Biochemist: The target is a HigA family addiction module antidote protein from Prevotellaceae: MAVHPGMMIKPELDERGISQKEFAKILGTQPSHLSEVLNGKRALTTELAVKIENAIGLPAKILLSAQTQYELESTVEDNQHETVALTIPVRDRNLLQELVRKFGWACVF

The starting nanobody, numbered sequentially, is: QVQLVESGGGLAQAGGSLRLSCAASGRVPNNLPFAWFRQPPGKEREFVAAGIFVIDKTYYADSVKGRFTISRDNAKNTVYLQMNSLKPEDTAVYYCAATHSLFVRIPEKYPYWGQGTQVTVSS

The predicted pose of the binder on its target:
Amino acid sequence: MAVHPGMMIKPELDERGISQKEFAKILGTQPSHLSEVLNGKRALTTELAVKIENAIGLPAKILLSAQTQYELESTVEDNQHETVALTIPVRDRNLLQELVRKFGWACVF
Amino acid sequence: QVQLVESGGGLAQAGGSLRLSCAASGRVPNNLPFAWFRQPPGKEREFVAAGIFVIDKTYYADSVKGRFTISRDNAKNTVYLQMNSLKPEDTAVYYCAATHSLFVRIPEKYPYWGQGTQVTVSS
Repeated sequence: MAVHPGMMIKPELDERGISQKEFAKILGTQPSHLSEVLNGKRALTTELAVKIENAIGLPAKILLSAQTQYELESTVEDNQHETVALTIPVRDRNLLQELVRKFGWACVF
Repeated sequence: QVQLVESGGGLAQAGGSLRLSCAASGRVPNNLPFAWFRQPPGKEREFVAAGIFVIDKTYYADSVKGRFTISRDNAKNTVYLQMNSLKPEDTAVYYCAATHSLFVRIPEKYPYWGQGTQVTVSS
């Protein structure tokens, strides 16, 4: 399960007694924009990551790596759900292999 | 780039008052924390007061609580240190500083500094 940047940032704000609305003012960003980033609903940008590092000391590289890993894991899960919904049942695996071997992937879809 | 210039230092008697000013120029966002630090003779630089004015939070060293007040006039882009009930121990060079960090008590976190203004408190 991937850690998104908000999971690292929120505890630092709590330790300092600073609300998300106050932090948005400190960073010079909209409170709704920051809330979406902290909850994983909006991507953390490089610019915002640097502002957060300057403010609370969490390295921007680590925050951006967490954002990237979170996006990759979310994409893999969505593709797995779509693949299961769109793929031939596992019991027909030999048939799929035969179709791919004879006709290539374009014929399966 | 932030540029800071202190003024208002000088000689005071114990029990007296002084008001230091820190004029900020350049591209100065209203959200920057500001602080005063001081360096007593022969000692290391130490934290005095800080303000995160965009959220109305201020911080003080224990040695100055109740005697010193940090404030900001956004219209003049100026930060003040009102120093009351002065003691000879308050004798130091006072520096204004600004940062993007919430670690307001740590001088190494401040990239912007003024040149300093001397405060001397006589008995």

Structural biologist: All structures and outcomes here are computed predictions, with no laboratory measurement behind them.

Biochemist: What does the first trial, N31T+I52L+L102F, do?

Structural biologist: Predicted affinity falls sharply. Originally, the binder's Asn31 in CDR1, Ile52 in CDR2 and Leu102 in CDR3 all touch target Ile26. The variant cannot be placed reliably, and no single replacement can be blamed. The starting sequence remains the working design, our basis for comparison.

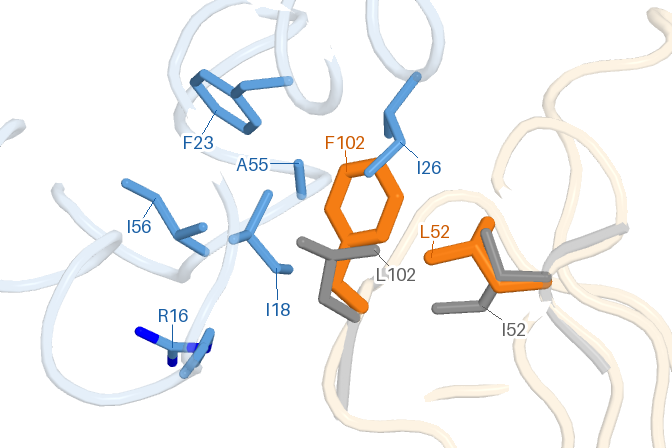
L102F and I52L, overlaid on the earlier pose near target Ile26 and Ala55, with old side chains gray, new ones orange and target residues blue. The close-ups each come from a single predicted structure, whose polar contacts are dashed; the text goes by what most predictions agree on, which may be fewer bonds.

Biochemist: And N31Y alone?

Structural biologist: It is predicted to be very damaging. Asn31 rests against target Ile26 and hydrogen-bonds to its backbone. Tyrosine probably cannot reproduce that short polar reach, though the variant's position is too uncertain to tell.

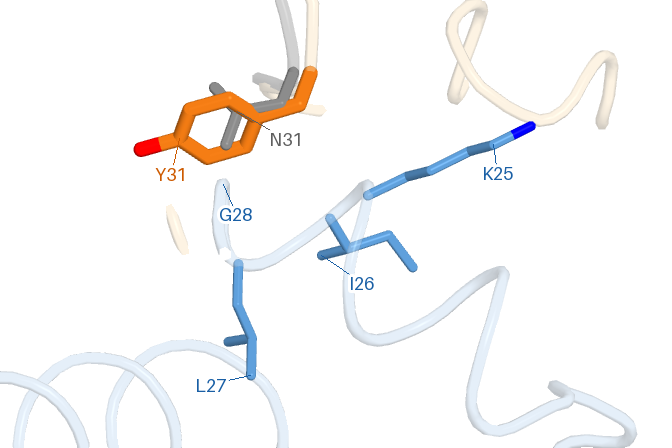
N31Y, overlaid on the earlier pose beside target Lys25 and Ile26.

Biochemist: What about V54F in CDR2?

Structural biologist: That is expected to hurt badly. Val54 lies against Lys25 and Ile26 on a target helix. With phenylalanine no dependable binding mode emerges, perhaps because the ring needs too much room.

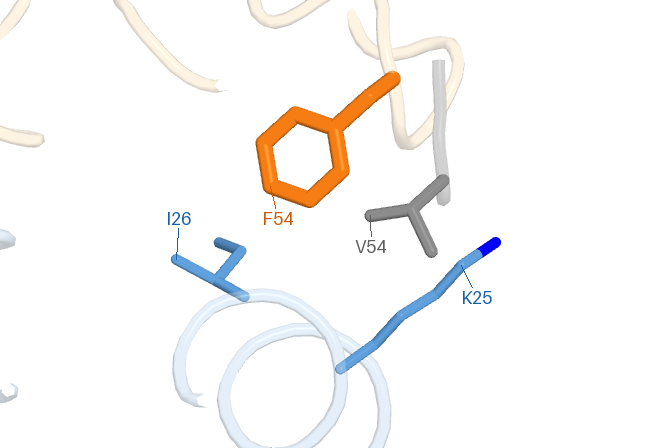
V54F with target Lys25 and Ile26.

Biochemist: Next door, how does I55L fare?

Structural biologist: Predicted affinity is far lower. Ile55 covers target Glu22, Lys25 and Ile26, whereas the leucine variant has no trustworthy placement. These residues are isomers, so shape seems to matter beyond hydrophobicity.

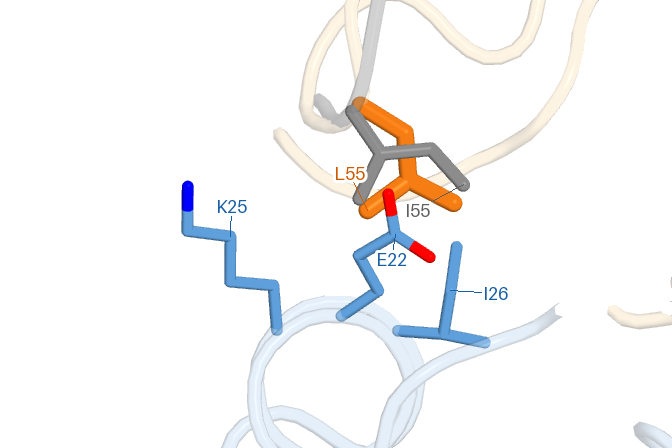
I55L with target Glu22, Lys25 and Ile26.

Biochemist: And L102I in CDR3?

Structural biologist: Predicted affinity rises, and this becomes the working design. Isoleucine keeps leucine's contacts with target Arg16 and Ile26 and the backbone hydrogen bond to Ala55. Its packing shifts from the target's Phe23 and Ala55 to Ile18 and Ile56. Branching nearer the backbone may suit this largely nonpolar patch.

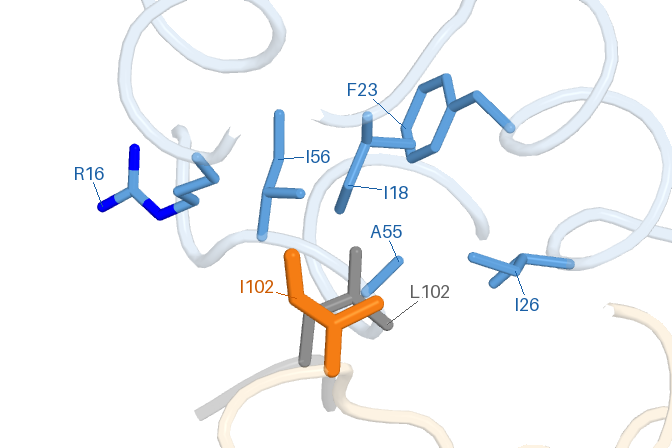
L102I among target Arg16, Ile18, Phe23, Ile26, Ala55 and Ile56.

Biochemist: What happens with F103D?

Structural biologist: It is computed to be favorable and joins the working design. Phe103 leans on target Arg16 and Ile56, while aspartate forms a salt bridge with Arg16. Pairing with that positive charge appears to be worth more than the ring's packing.

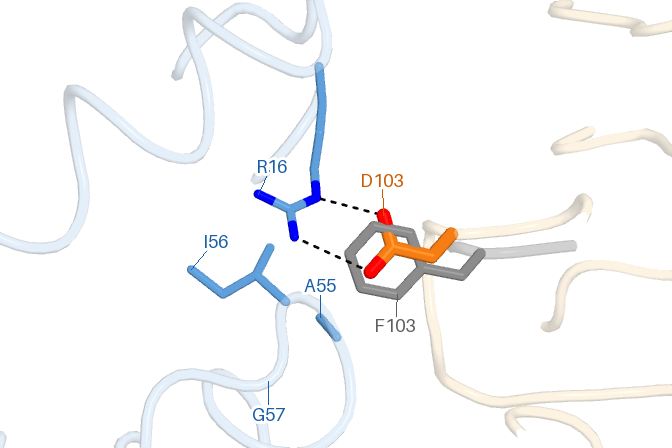
F103D near target Arg16 and Ile56.

Biochemist: How does N31Y do on this background?

Structural biologist: Predicted affinity is lower. This time the complex can be modelled: Tyr31 still touches target Ile26, but asparagine's hydrogen bond to the backbone is gone. Packing alone seems insufficient.

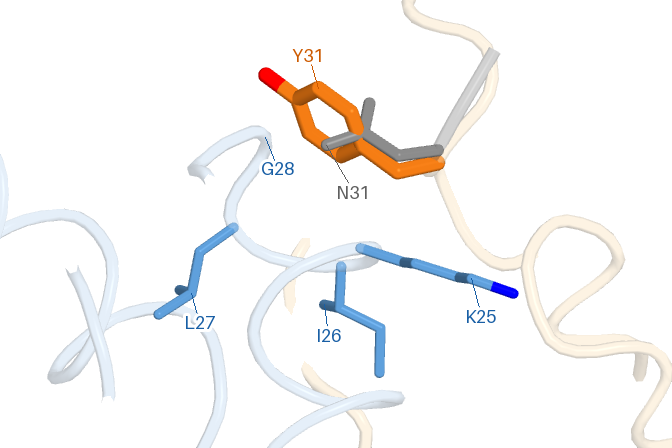
N31Y beside target Lys25, Ile26, Leu27 and Gly28.

Biochemist: And N31V?

Structural biologist: It is computed to be strongly unfavorable, leaving the binding mode unresolved. Valine's side chain cannot hydrogen-bond to target Ile26, which again suggests that asparagine's amide matters.

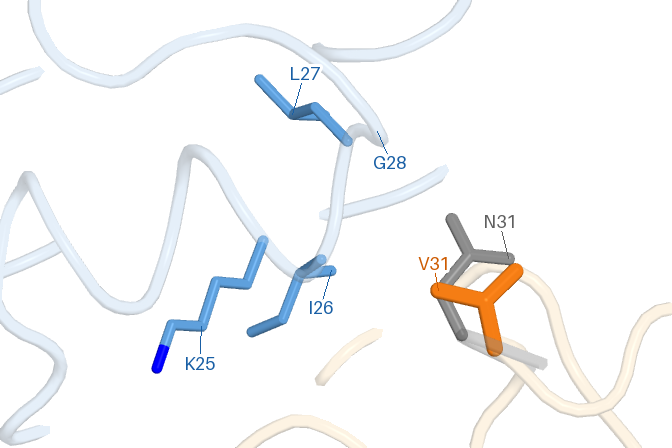
N31V, overlaid on the earlier pose near target Ile26 and Leu27.

Biochemist: What does D103V do?

Structural biologist: Predicted affinity drops steeply. Valine gives up the salt bridge to target Arg16 and only grazes Ala55, so little appears to compensate.

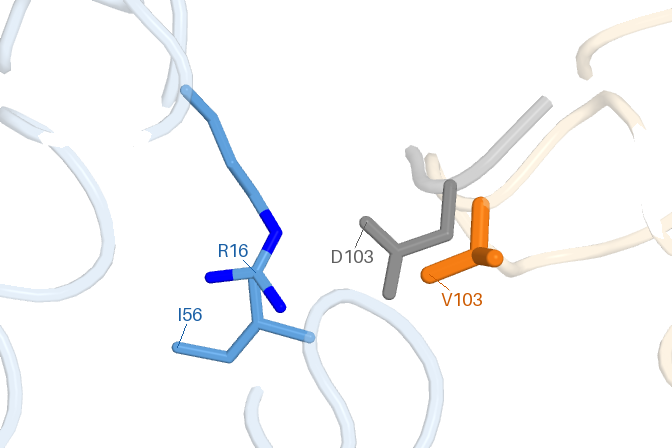
D103V with target Arg16 and Ile56.

Biochemist: How about V54E+I55L+D103W?

Structural biologist: The combination is expected to hurt greatly, and no credible complex emerges. It alters two residues lying against target Lys25 and Ile26 and removes the charge paired with Arg16. I55L is already predicted to be damaging on the starting sequence, but the shares here cannot be separated.

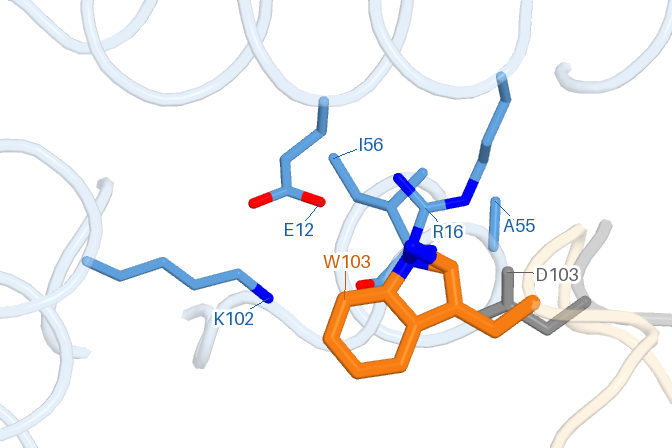
D103W with target Glu12, Arg16, Ala55 and Ile56.

Biochemist: And D103M?

Structural biologist: Predicted affinity is much lower. Methionine reaches target Ile56, but that nonpolar contact apparently cannot make up for the lost salt bridge to Arg16.

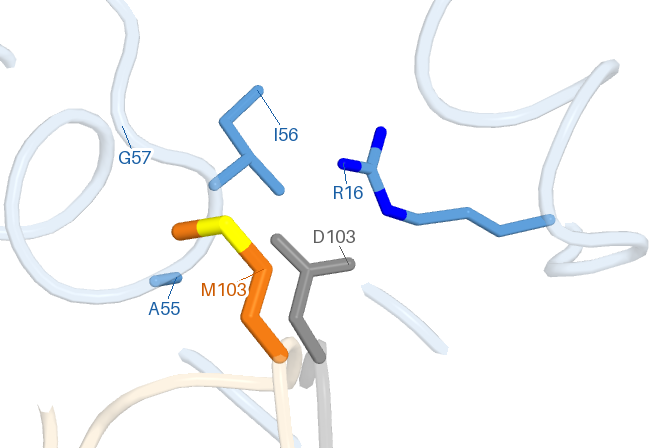
D103M near target Arg16, Ala55 and Ile56.

Biochemist: What about a polar replacement, D103T?

Structural biologist: That is predicted to be severely damaging. Threonine merely brushes target Arg16 and Ala55. A neutral hydroxyl seems a poor substitute for aspartate's carboxylate.

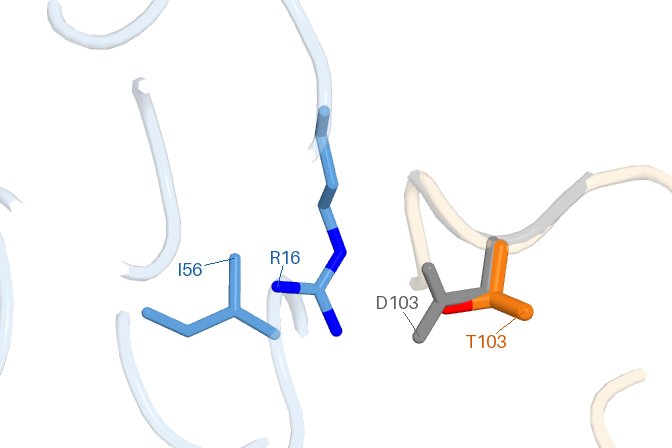
D103T with target Arg16 and Ile56.

Biochemist: What comes of Y59A+S101I+D103F?

Structural biologist: Predicted affinity falls a long way. In the working design, Tyr59 in CDR2 skims target Ile18, Ser101 in CDR3 hydrogen-bonds to the Ala55 backbone, and Asp103 pairs with Arg16. Removing the serine hydroxyl and the charge could both contribute, but the variant's placement is too doubtful to say.

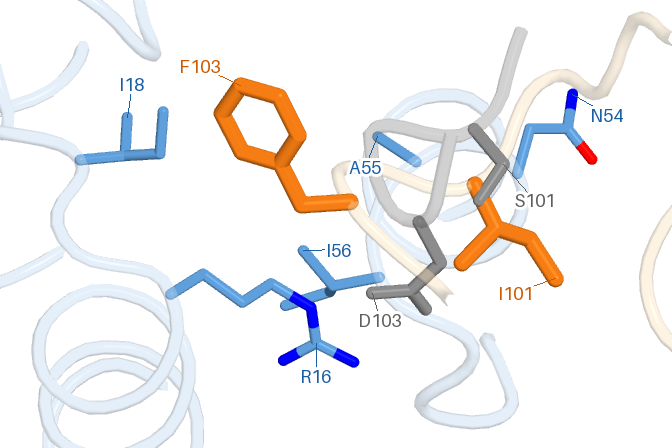
D103F and S101I near target Arg16, Asn54, Ala55 and Ile56.

Biochemist: And I52L+Y59I+D103E?

Structural biologist: It is computed to be highly unfavorable. Glu103 preserves the salt bridge to target Arg16, but Leu52 scarcely reaches Ile26, and Ile59 makes no consistent contact. The binder's unchanged Lys57 also loses its hydrogen bond to the target's Gly17 backbone and its salt bridge to Glu22. Keeping the acid is evidently not enough, though glutamate itself may be blameless.

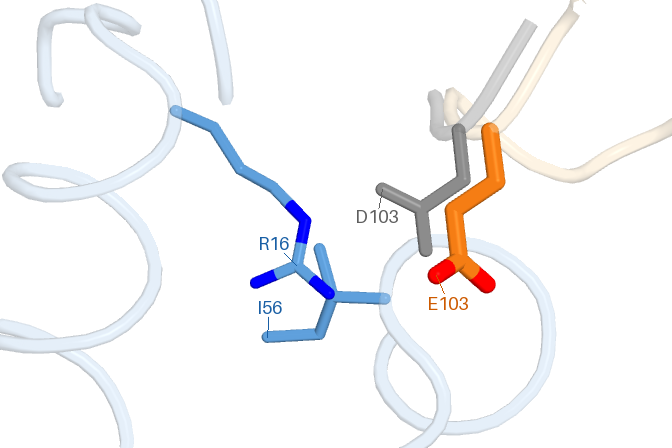
D103E with target Arg16 and Ile56.

Biochemist: How does V54Y fare?

Structural biologist: It is expected to hurt considerably. Valine's fit against target Lys25 and Ile26 gives way to an uncertain arrangement. As with phenylalanine, the ring may be too bulky.

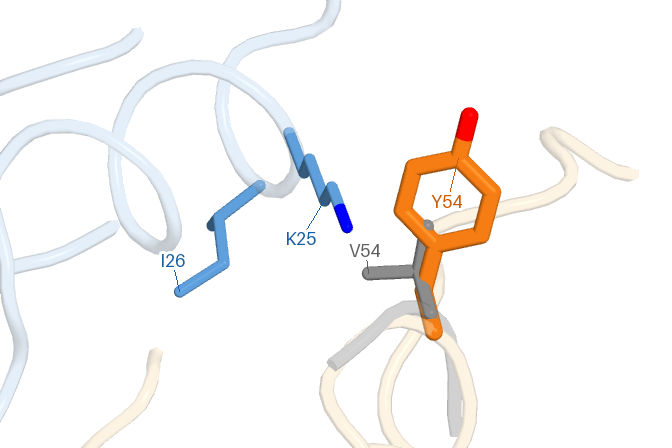
V54Y beside target Lys25 and Ile26.

Biochemist: What about K57R+Y59V+I102V?

Structural biologist: This is predicted to be advantageous, and all three enter the working design. Arg57 in CDR2 keeps lysine's links to target Gly17 and Glu22 and adds a hydrogen bond to the Arg16 backbone, plausibly because its guanidinium offers more donors. Val59 loses tyrosine's faint contact with target Ile18. Val102 retains target Ile18, Ile26 and the backbone bond to Ala55, packing against Ala55 instead of Arg16 and Ile56. No replacement can be credited individually.

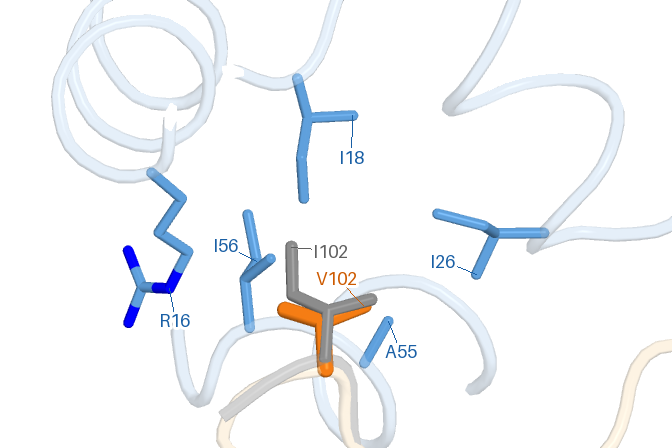
I102V among target Arg16, Ile18, Ile26, Ala55 and Ile56.

Biochemist: And V102L?

Structural biologist: Predicted affinity falls, so valine stays. Leucine keeps the backbone bond to target Ala55 but trades Ile18 for Phe23, and the binder's Ser101 loses its own hydrogen bond to Ala55. Together with L102I, this suggests a preference for beta-branched side chains here.

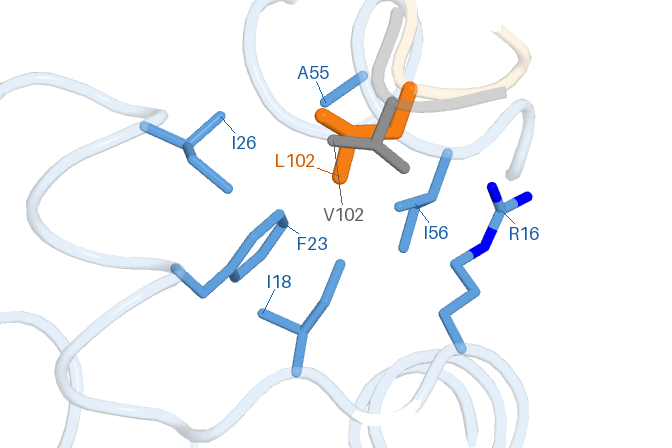
V102L among target Ile18, Phe23, Ile26 and Ala55.

Biochemist: Which design is best overall?

Structural biologist: The one carrying K57R+Y59V+L102V+F103D relative to the start. Its predicted affinity is far higher, and its interface is confidently modelled.

Its sequence is: QVQLVESGGGLAQAGGSLRLSCAASGRVPNNLPFAWFRQPPGKEREFVAAGIFVIDRTVYADSVKGRFTISRDNAKNTVYLQMNSLKPEDTAVYYCAATHSVDVRIPEKYPYWGQGTQVTVSS

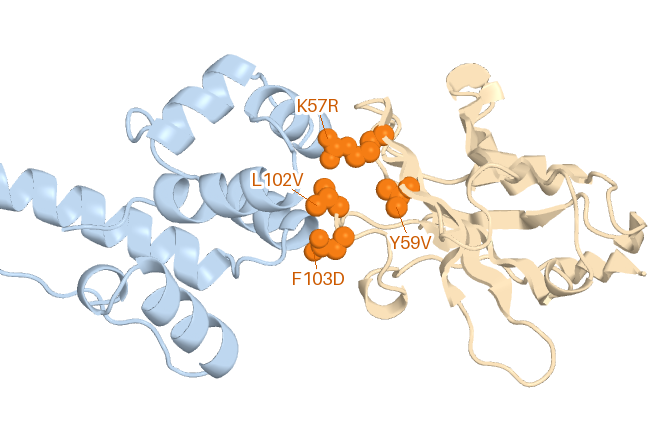
The final complex, with the target pale blue, the binder pale orange and side chains that differ from the start as orange spheres.

Biochemist: So what does this target want from a binder?

Structural biologist: The predictions favor compact, beta-branched hydrophobic residues around target Ile26: the binder's Ile52, Val54, Ile55 and valine or isoleucine at 102, although Ile52 is never varied alone. Around them, they favor Asn31 and Ser101 hydrogen-bonding to the target backbone at Ile26 and Ala55, Asp103 pairing with target Arg16, and a basic residue at 57 reaching target Gly17 and Glu22. The evidence for Ser101 and Arg57 is less direct, and position 59 needs no steady contact.

They argue against aromatic rings at binder position 54, leucine at 55 or 102, replacing Asn31 with tyrosine or valine, and giving up the negative charge at 103.